# Editing a minibinder against a Thermotogae cofactor biosynthesis domain

The surface this binder covers is made mostly of loops, with exposed hydrophobic side chains bordered by charged ones. It belongs to a dinitrogenase iron-molybdenum cofactor biosynthesis domain-containing protein from Thermotogae.

Target sequence: MKIAVPVKEKSMNSIPDDRFARAKYFLIYDPETGNEEYIEPDNSVAHGAGPMAVNMLTKKGVDALIAFHLGGNAIQAIEAAGIAFYEAFVGTAKENIDAVLRKRK

Starting binder, a helical minibinder of 87 residues: SLTKKERFRIVANLAYKLLRGYKSPDFDKFREEFIEEIRKYISGEMVEKVEKFVEKMREEILANGGNISAVDAAKKVYDFMEKLEKQ

Structure prediction before any mutation:
């Protein structure tokens, strides 16, 4: 199960970015391997940034997204992709990921 | 029972939700609700100080056209509470 988190820095200690589609990086974490991958969303488009970001996460095999909030188009895309959405809290990306992993029994 | 860190995190999350609405015509109503809710987690003396600090954060967000994010402001609220605890 891979978890995506929008972040401002390439670090598990970064606080999640307020923005989803326009975030500087996506952290993609695999709890089974401990692998941390950082990708940059494509911010060159004027419209459709949310669905484009969701498509990028789908191609990476992301199963869950942690973010503070999503725009309406991003919500629709997440639901269509079958990606679980978890609301972020004010804390590091690692703290947010650990909280989600504890809840998934 | 909640630890100090857990209580401060809850207060910071509540501050984030309030500050996302910094432009709302209903902000004062939401601020009053915020103040009542955080009494459950921090002392009355700390509530008064946090209220003033959150209003300062809102003013900074307004003055900077929203360039200071509500998430960053809420983290400063968390750090502010930790500083008060150490005094």
């Amino acid at each position: 199960m891979k978890i995506a988190v929008p972040v401002k820095e390439k670090s598990m200690n970064s606080i999640p970015d307020d923005r989803f589609a326009r975030a500087k990086y996506f952290l993609i974490y695999d709890p089974e391997t401990g692998n941390e991958e950082y990708i940059e969303p494509d911010n060159s488009v004027a419209h459709g940034a949310g669905p484009m970001a969701v498509n990028m996460l789908t191609k990476k095999g992301v199963d869950a997204l942690i973010a503070f909030h999503l725009g309406g188009n991003a919500i629709q895309a997440i639901e269509a992709a079958g990606i679980a959405f978890y609301e972020a809290f004010v804390g590091t990306a690692k703290e947010n990921i650990d909280a989600v992993l504890r809840k998934r029994k | 029972s909640l630890t100090k860190k857990e209580r401060f995190r809850i207060v910071a999350n509540l501050a984030y939700k309030l500050l996302r609405g910094y432009k709302s015509p209903d902000f004062d109503k939401f601020r009053e609700e915020f103040i009542e809710e955080i009494r459950k987690y921090i002392s009355g003396e700390m509530v008064e100080k946090v209220e003033k600090f959150v209003e300062k954060m809102r003013e900074e967000i307004l003055a900077n056209g929203g360039n200071i994010s509500a998430v960053d402001a809420a983290k400063k609220v968390y750090d502010f509470m930790e500083k008060l605890e150490k005094q």

The binder's first helix lies against target Phe68, His69, Phe89 and Val90, while its fourth helix and the preceding loop face target Lys8, Ile15 and Asp18. All structures and binding outcomes here come from computational prediction, not measurement. Each round makes one edit to the parent sequence, meaning the best design so far.

## Round 1: D72T

Binder Asp72, in the loop before helix 4, forms a salt bridge with target Lys8. The D72T variant's predicted grip on the target is looser than before, and it has no reliable pose. Threonine is uncharged, so losing the attraction to Lys8 is the likely cause.

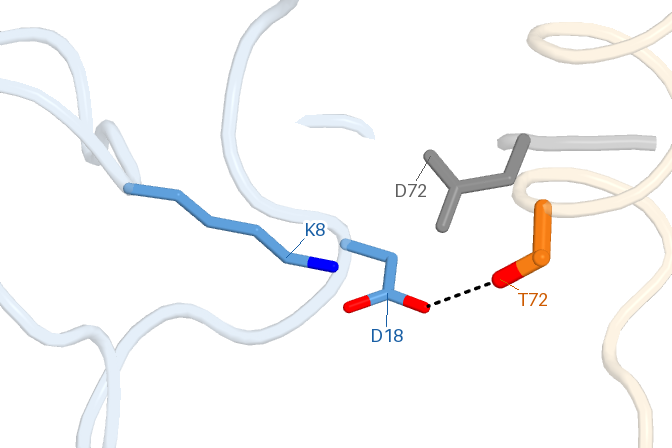
D72T near target Lys8 and Asp18, with the old side chain gray, the new one orange and target residues blue. Each close-up shows one of several predicted models, with close polar atoms joined by dashes; some don't hold up in repeat predictions, and the text doesn't count them.

## Round 2: K17E

Binder Lys17, on helix 1, just grazes target Glu87. In the prediction, K17E seems to hurt binding, and the binder cannot be placed with confidence. Reversing the charge probably turns a mild attraction to Glu87 into repulsion.

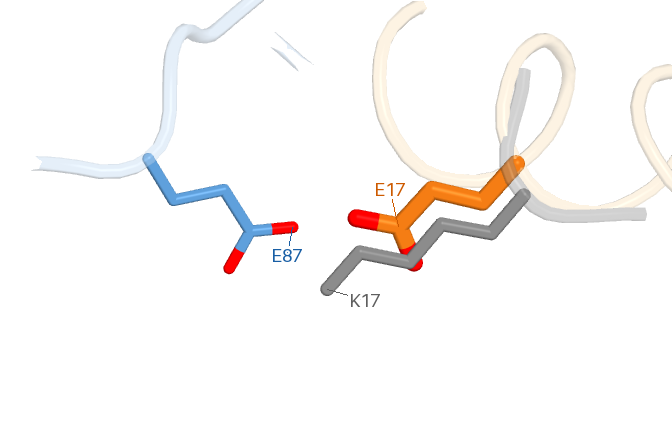
K17E and target Glu87, with the variant laid onto the parent's pose.

## Round 3: Y16N

Binder Tyr16, also on helix 1, rests against target Phe68. Under Y16N, the interface is expected to become weaker. No dependable pose emerges, plausibly because a short, polar asparagine cannot replace the broad face of an aromatic ring.

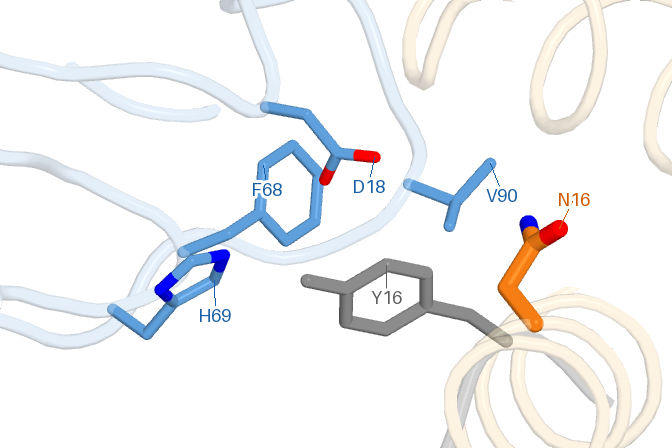
Y16N overlaid on the parent's pose, with target Asp18, Phe68, His69 and Val90.

## Round 4: K75I

Binder Lys75, on helix 4, lies against target Ile15. K75I is computed to be a probable impairment, and the binder's placement becomes uncertain. A hydrophobic neighbor might seem to invite isoleucine, but its stiff, branched side chain may fit less well than lysine's slender one.

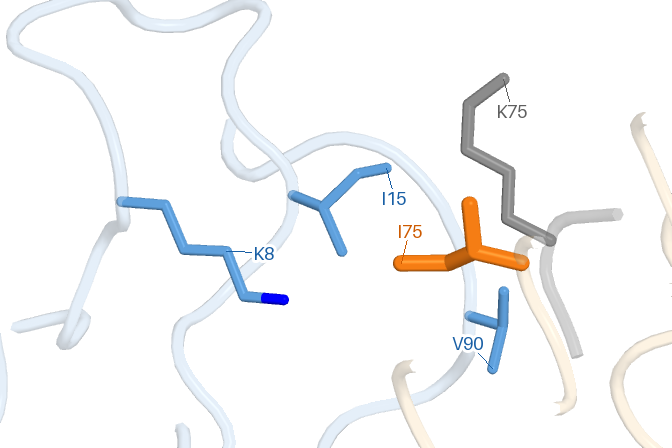
K75I with target Lys8, Ile15 and Val90.

## Round 5: R9K

Binder Arg9, on helix 1, leans on target Phe89 and forms a salt bridge with target Glu95. Applied to this binder, R9K is predicted to be detrimental, leaving no trustworthy pose. Since the charge is preserved, arginine's reach and flat guanidinium group probably matter too.

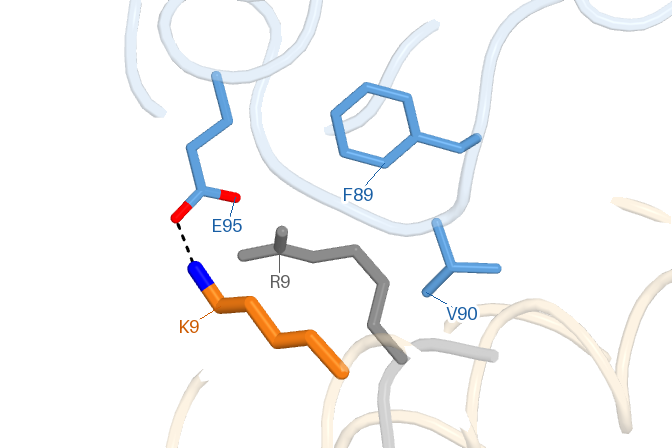
R9K with target Phe89, Val90 and Glu95.

## Round 6: V71T

Binder Val71, in the loop before helix 4, touches target Asp18 and Phe68. The computed call on V71T is far better, and it becomes the parent sequence.

The pose shifts, and Thr71 makes no lasting contact with the target. Instead, binder Ser69 now meets and hydrogen-bonds to target Arg19, and binder Asp72 settles against target Lys8. Threonine resembles valine in shape but carries a hydroxyl, which may let the loop sit more comfortably along this charged edge. The benefit appears to be indirect.

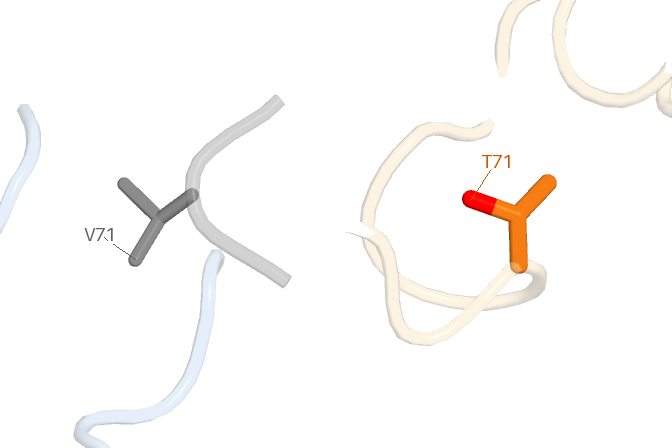
V71T with the old binder laid onto the new pose, where no target residue is close enough to be drawn.

## Round 7: K75R

In the new parent, binder Lys75 still touches target Ile15. The K75R variant's modelled grip is far looser than before.

Arg75 keeps that contact and hydrogen-bonds to the backbone of target Asn13, while binder Thr71 picks up target Lys8, Asp17 and Asp18. However, binder Tyr16 loses a hydrogen bond to target Asp18, and binder Ser69 leaves target Arg19. The new contacts seem to come at the expense of more valuable ones.

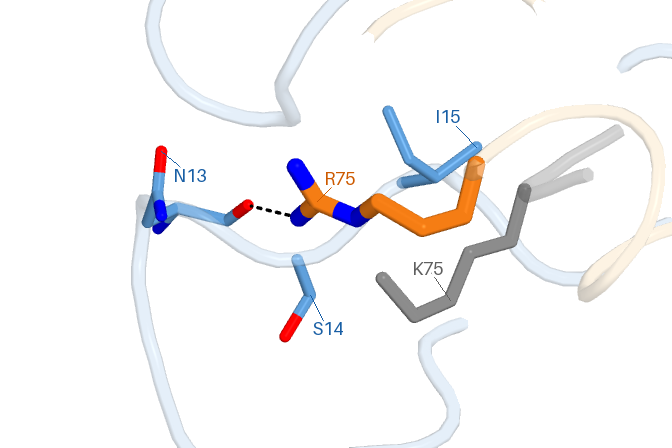
K75R with target Asn13, Ser14 and Ile15.

## Round 8: M46N

Binder Met46, on helix 3, has no regular contact with the target. M46N seems to hurt predicted binding badly, and no convincing pose remains. Interface contacts do not explain this; asparagine, which is polar and a poor helix former, may unsettle the binder's own fold.

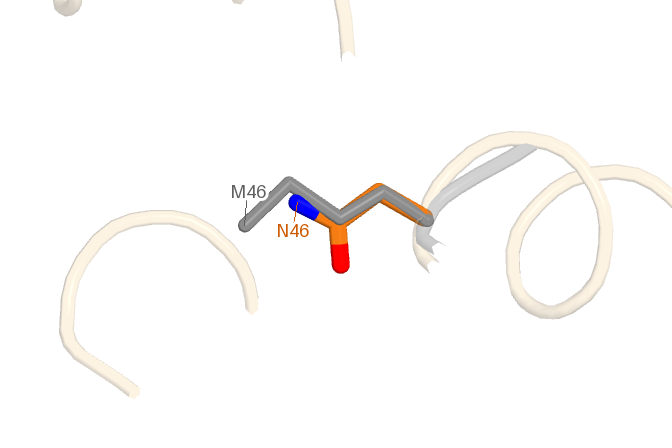
M46N overlaid on the parent's pose, with no target residue near enough to be drawn.

## Round 9: V77I

Binder Val77, on helix 4, only brushes target Val90. Under V77I, the modelled interface becomes weaker.

Ile77 comes no closer, and hydrogen bonds disappear elsewhere: those from binder Tyr16 and the binder Ala74 backbone to target Asp18, and from binder Ser69 to target Arg19. The extra bulk may nudge the binder's helices out of alignment.

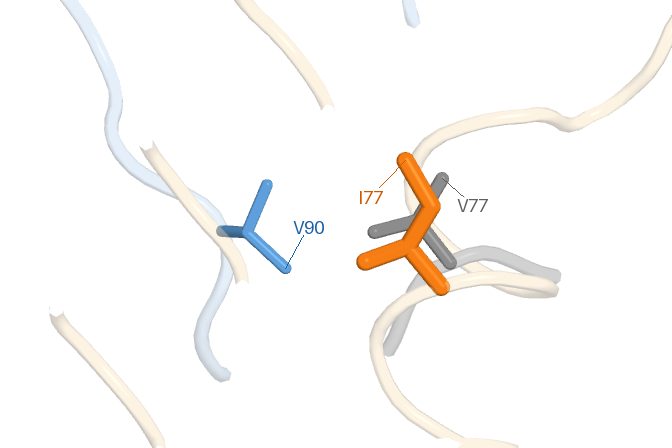
V77I with target Val90.

## Round 10: A74S

Binder Ala74, early in helix 4, touches target Phe68 and hydrogen-bonds through its backbone to target Asp18. The prediction marks A74S as a probable impairment, and a large one.

Ser74 still touches Phe68 and bonds to Asp18, but binder Tyr16 loses its bond to Asp18, and binder Ser69 parts from target Arg19. The new hydroxyl may compete with Tyr16 for the carboxylate, while suiting the aromatic neighbor poorly.

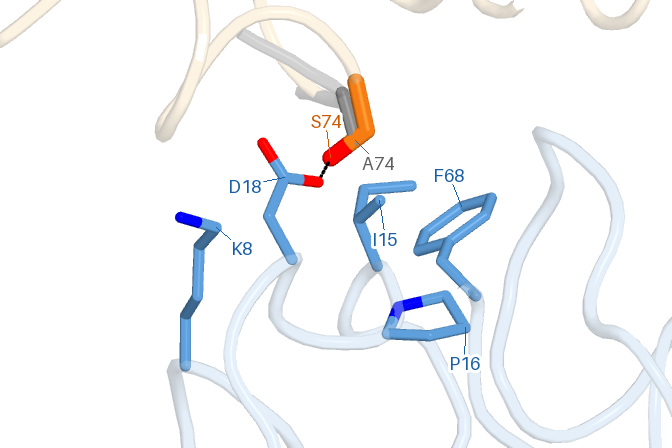
A74S with target Lys8, Ile15, Pro16, Asp18 and Phe68.

## Round 11: D72K

Binder Asp72 sits against target Lys8 in a salt bridge, but is also near the like charge of target Asp18. Applied to this binder, D72K is predicted to be highly detrimental, and the pose is no longer well defined. Together with D72T, this suggests that pairing with Lys8 matters more than escaping repulsion from Asp18.

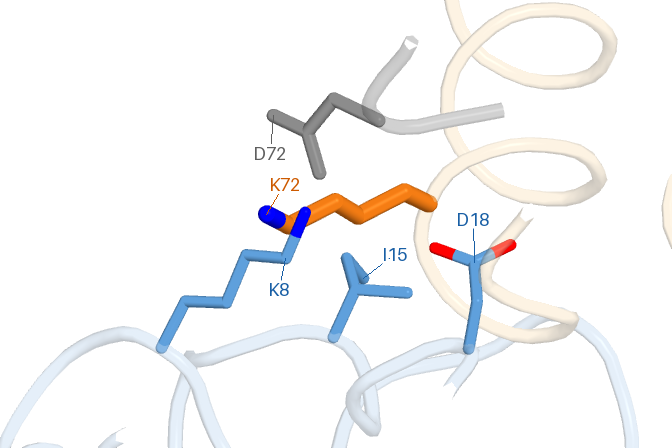
D72K overlaid on the parent's pose, with target Lys8, Ile15 and Asp18.

## Round 12: N13T

Binder Asn13, on helix 1, touches target Phe89 and hydrogen-bonds to the backbone of target Val90. The predicted call on N13T is better, so it joins V71T in the parent sequence.

Thr13 preserves both interactions. Elsewhere, binder Asp72 eases away from target Lys8 while keeping its salt bridge, and the binder Ala74 backbone loses its bond to target Asp18. The contacts alone do not explain the gain, though threonine's methyl group may suit the Phe89 ring.

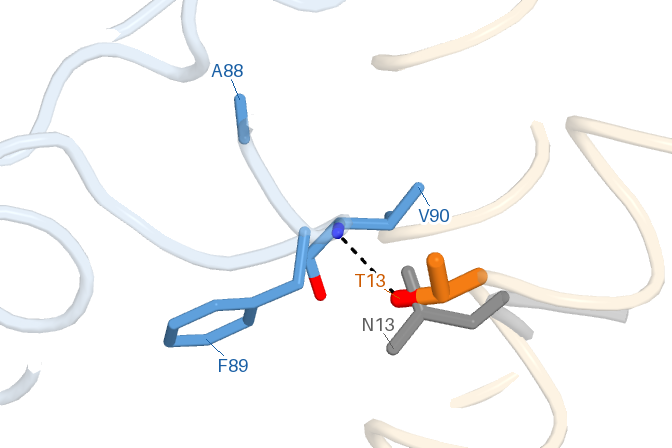
N13T with target Ala88, Phe89 and Val90.

## Round 13: Y78V

Binder Tyr78, on helix 4, spans target Ile15, Val90 and Gly91. The Y78V variant's computed grip is far looser than before.

Val78 reaches only Val90, and the pose shifts. Binder Ser69 loses touch with target Arg19, and the salt bridge from binder Asp72 to target Lys8 breaks. The large ring probably braces this side of the binder in position.

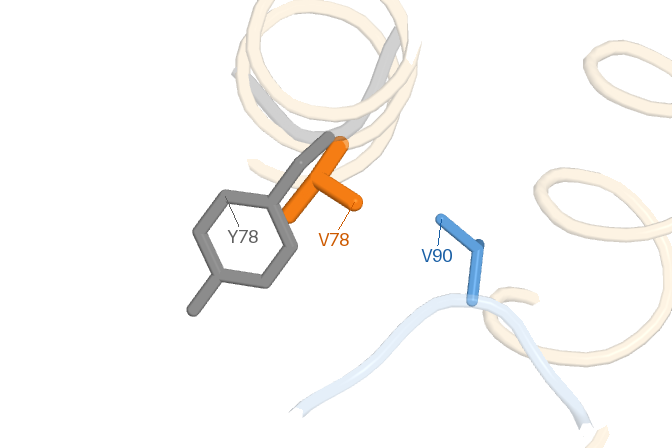
Y78V and target Val90, with the old binder laid onto the new pose.

## Round 14: I35V

Binder Ile35, on helix 2, makes no consistent contact with the target. I35V seems not to matter for predicted binding, and the parent stays unchanged. Val35 is also out of contact, although binder Asp72 moves back against target Lys8. A small, conservative trim here appears to be tolerated.

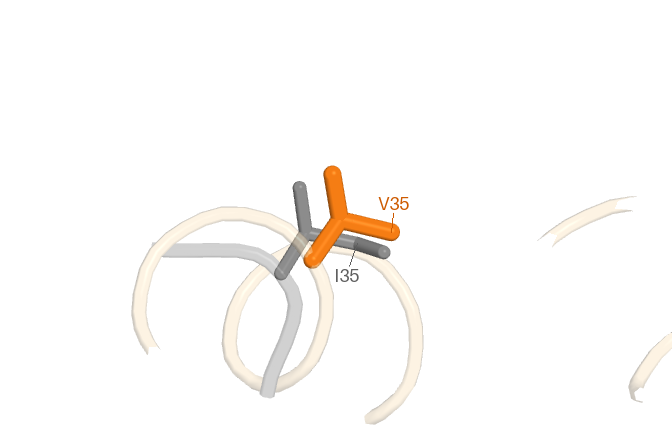
I35V, with no target residue close enough to be drawn.

## Round 15: A74L

Binder Ala74 now touches only target Phe68. Under A74L, the interface is predicted to become weaker.

Leu74 reaches target Ile15 and Val90 as well as Phe68. Binder Arg9 gains target Gly91, binder Arg20 bonds to target His69, and binder Thr71 meets target Lys8. Yet binder Ser69 slips off target Arg19, and binder Asp72 loses its salt bridge to Lys8. Leucine may be too large, adding hydrophobic contact but displacing the preceding loop.

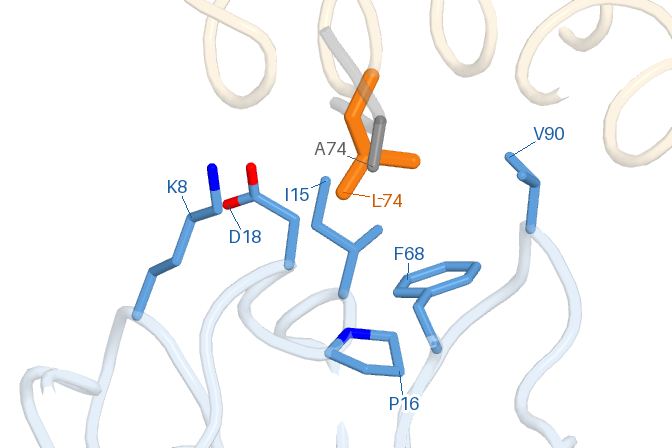
A74L with target Lys8, Ile15, Pro16, Asp18, Phe68 and Val90.

## Round 16: A74P

This edit again replaces binder Ala74, beside target Phe68. A74P is modelled as a probable improvement and is carried forward with V71T and N13T.

Pro74 nestles against both target Asp18 and Phe68. Binder Asp72 moves against target Lys8 and away from Asp18, while binder Lys75 lets go of target Ile15. Proline often suits the first turn of a helix, and its compact ring probably adds contact without serine's polarity or leucine's bulk. It cannot donate a backbone hydrogen bond, but the parent had already lost the one at this position.

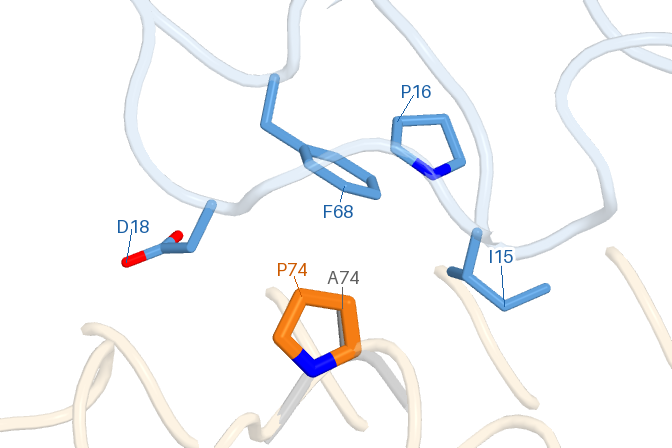
A74P with target Ile15, Pro16, Asp18 and Phe68.

## Round 17: I68V

Binder Ile68, in the loop before helix 4, makes glancing contact with target Asp18. Applied to this binder, I68V is predicted to be neutral, and it is not kept. Val68 is equally marginal, so the missing methyl group probably contributes little.

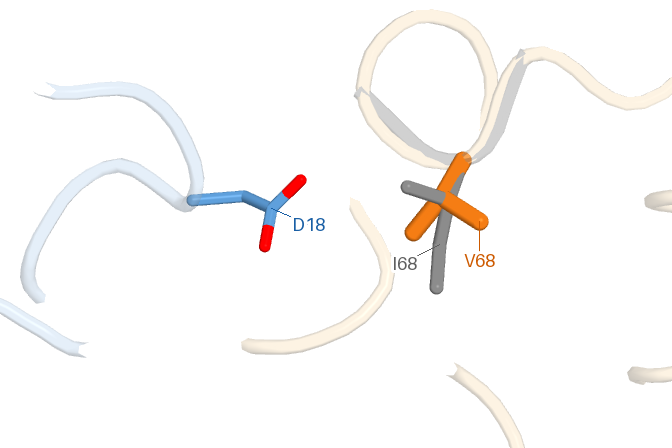
I68V with target Asp18.

## Round 18: V77M

Binder Val77 remains on the fringe of target Val90. The computed call on V77M is far worse, with no credible pose. As with isoleucine, a larger side chain may crowd the binder's own packing.

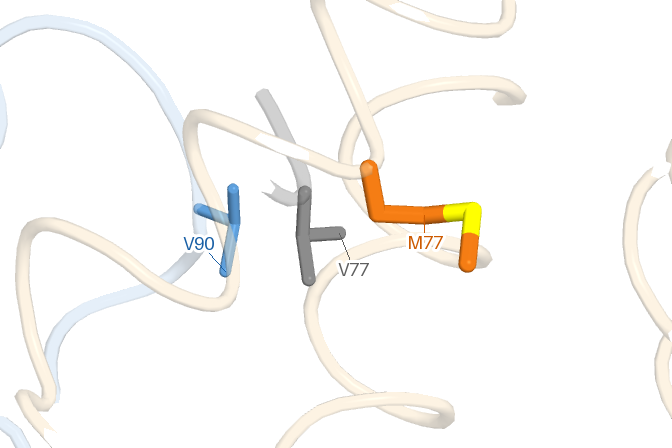
V77M and target Val90, with the variant laid onto the parent's pose.

## Round 19: R9L

Binder Arg9 still rests on target Phe89 and pairs with target Glu95. The R9L variant's expected grip is looser than before.

Leu9 only skims target Phe89, Val90, Gly91 and Glu95. Binder Lys5 takes over the salt bridge and binder Lys75 returns to target Ile15, but binder Tyr78 loses target Thr92. With R9K in mind, neither charge nor hydrophobicity alone seems to replace arginine.

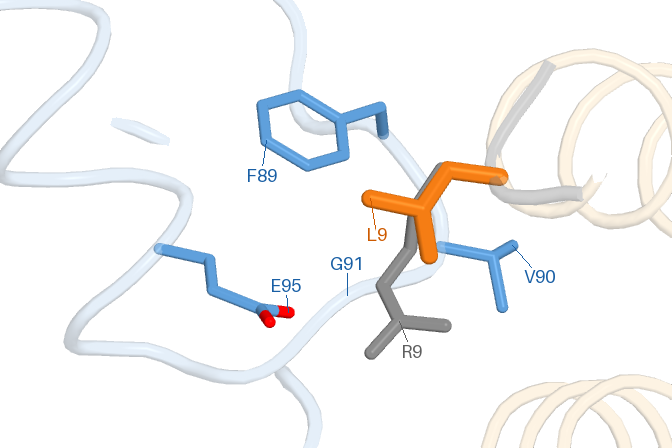
R9L with target Phe89, Val90, Gly91 and Glu95.

## The final design

The best design carries V71T, N13T and A74P. It is predicted to bind far better than the starting binder, with a confidently modelled interface.

Final sequence: SLTKKERFRIVATLAYKLLRGYKSPDFDKFREEFIEEIRKYISGEMVEKVEKFVEKMREEILANGGNISATDAPKKVYDFMEKLEKQ

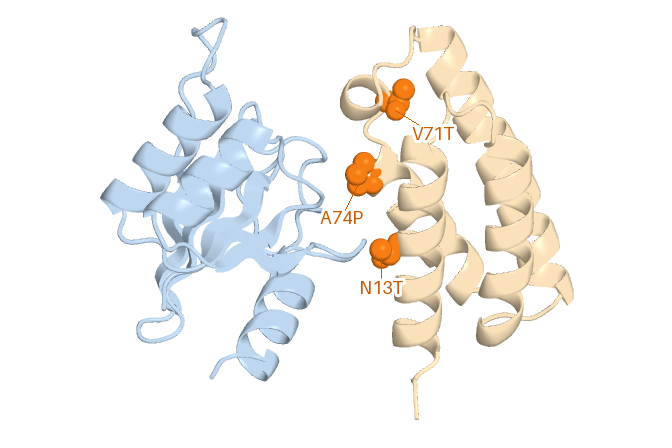
The final complex, with the target pale blue, the binder pale orange and the side chains that differ from the start as orange spheres.

## What this target wants from a binder

The predictions favor large aromatic side chains over the target's hydrophobic loops. Binder Tyr16 covers target Phe68 and Val90 and hydrogen-bonds to target Asp18, while binder Tyr78 spans target Ile15, Val90, Gly91 and Thr92. Compact residues suit the spaces nearby: threonine at binder position 13, against target Phe89 and the Val90 backbone, and proline at binder position 74, against target Asp18 and Phe68.

Around the rim, they favor complementary charges: binder Arg9 for target Glu95, binder Lys17 for target Glu87 and binder Asp72 near target Lys8. In the binder's loop, threonine is preferred to valine at position 71, apparently because it lets Ser69 reach target Arg19. Binder Ala12 on target Val90 and binder Arg20 on target His69 complete the interface, though neither is varied here.

The predictions argue against shrinking the binder's interface tyrosines, reversing its rim charges, replacing Arg9 or Lys75, enlarging Val77, putting serine or leucine at position 74, or putting asparagine at position 46. An edit that adds contacts of its own can still lower predicted binding when it disturbs those already in place.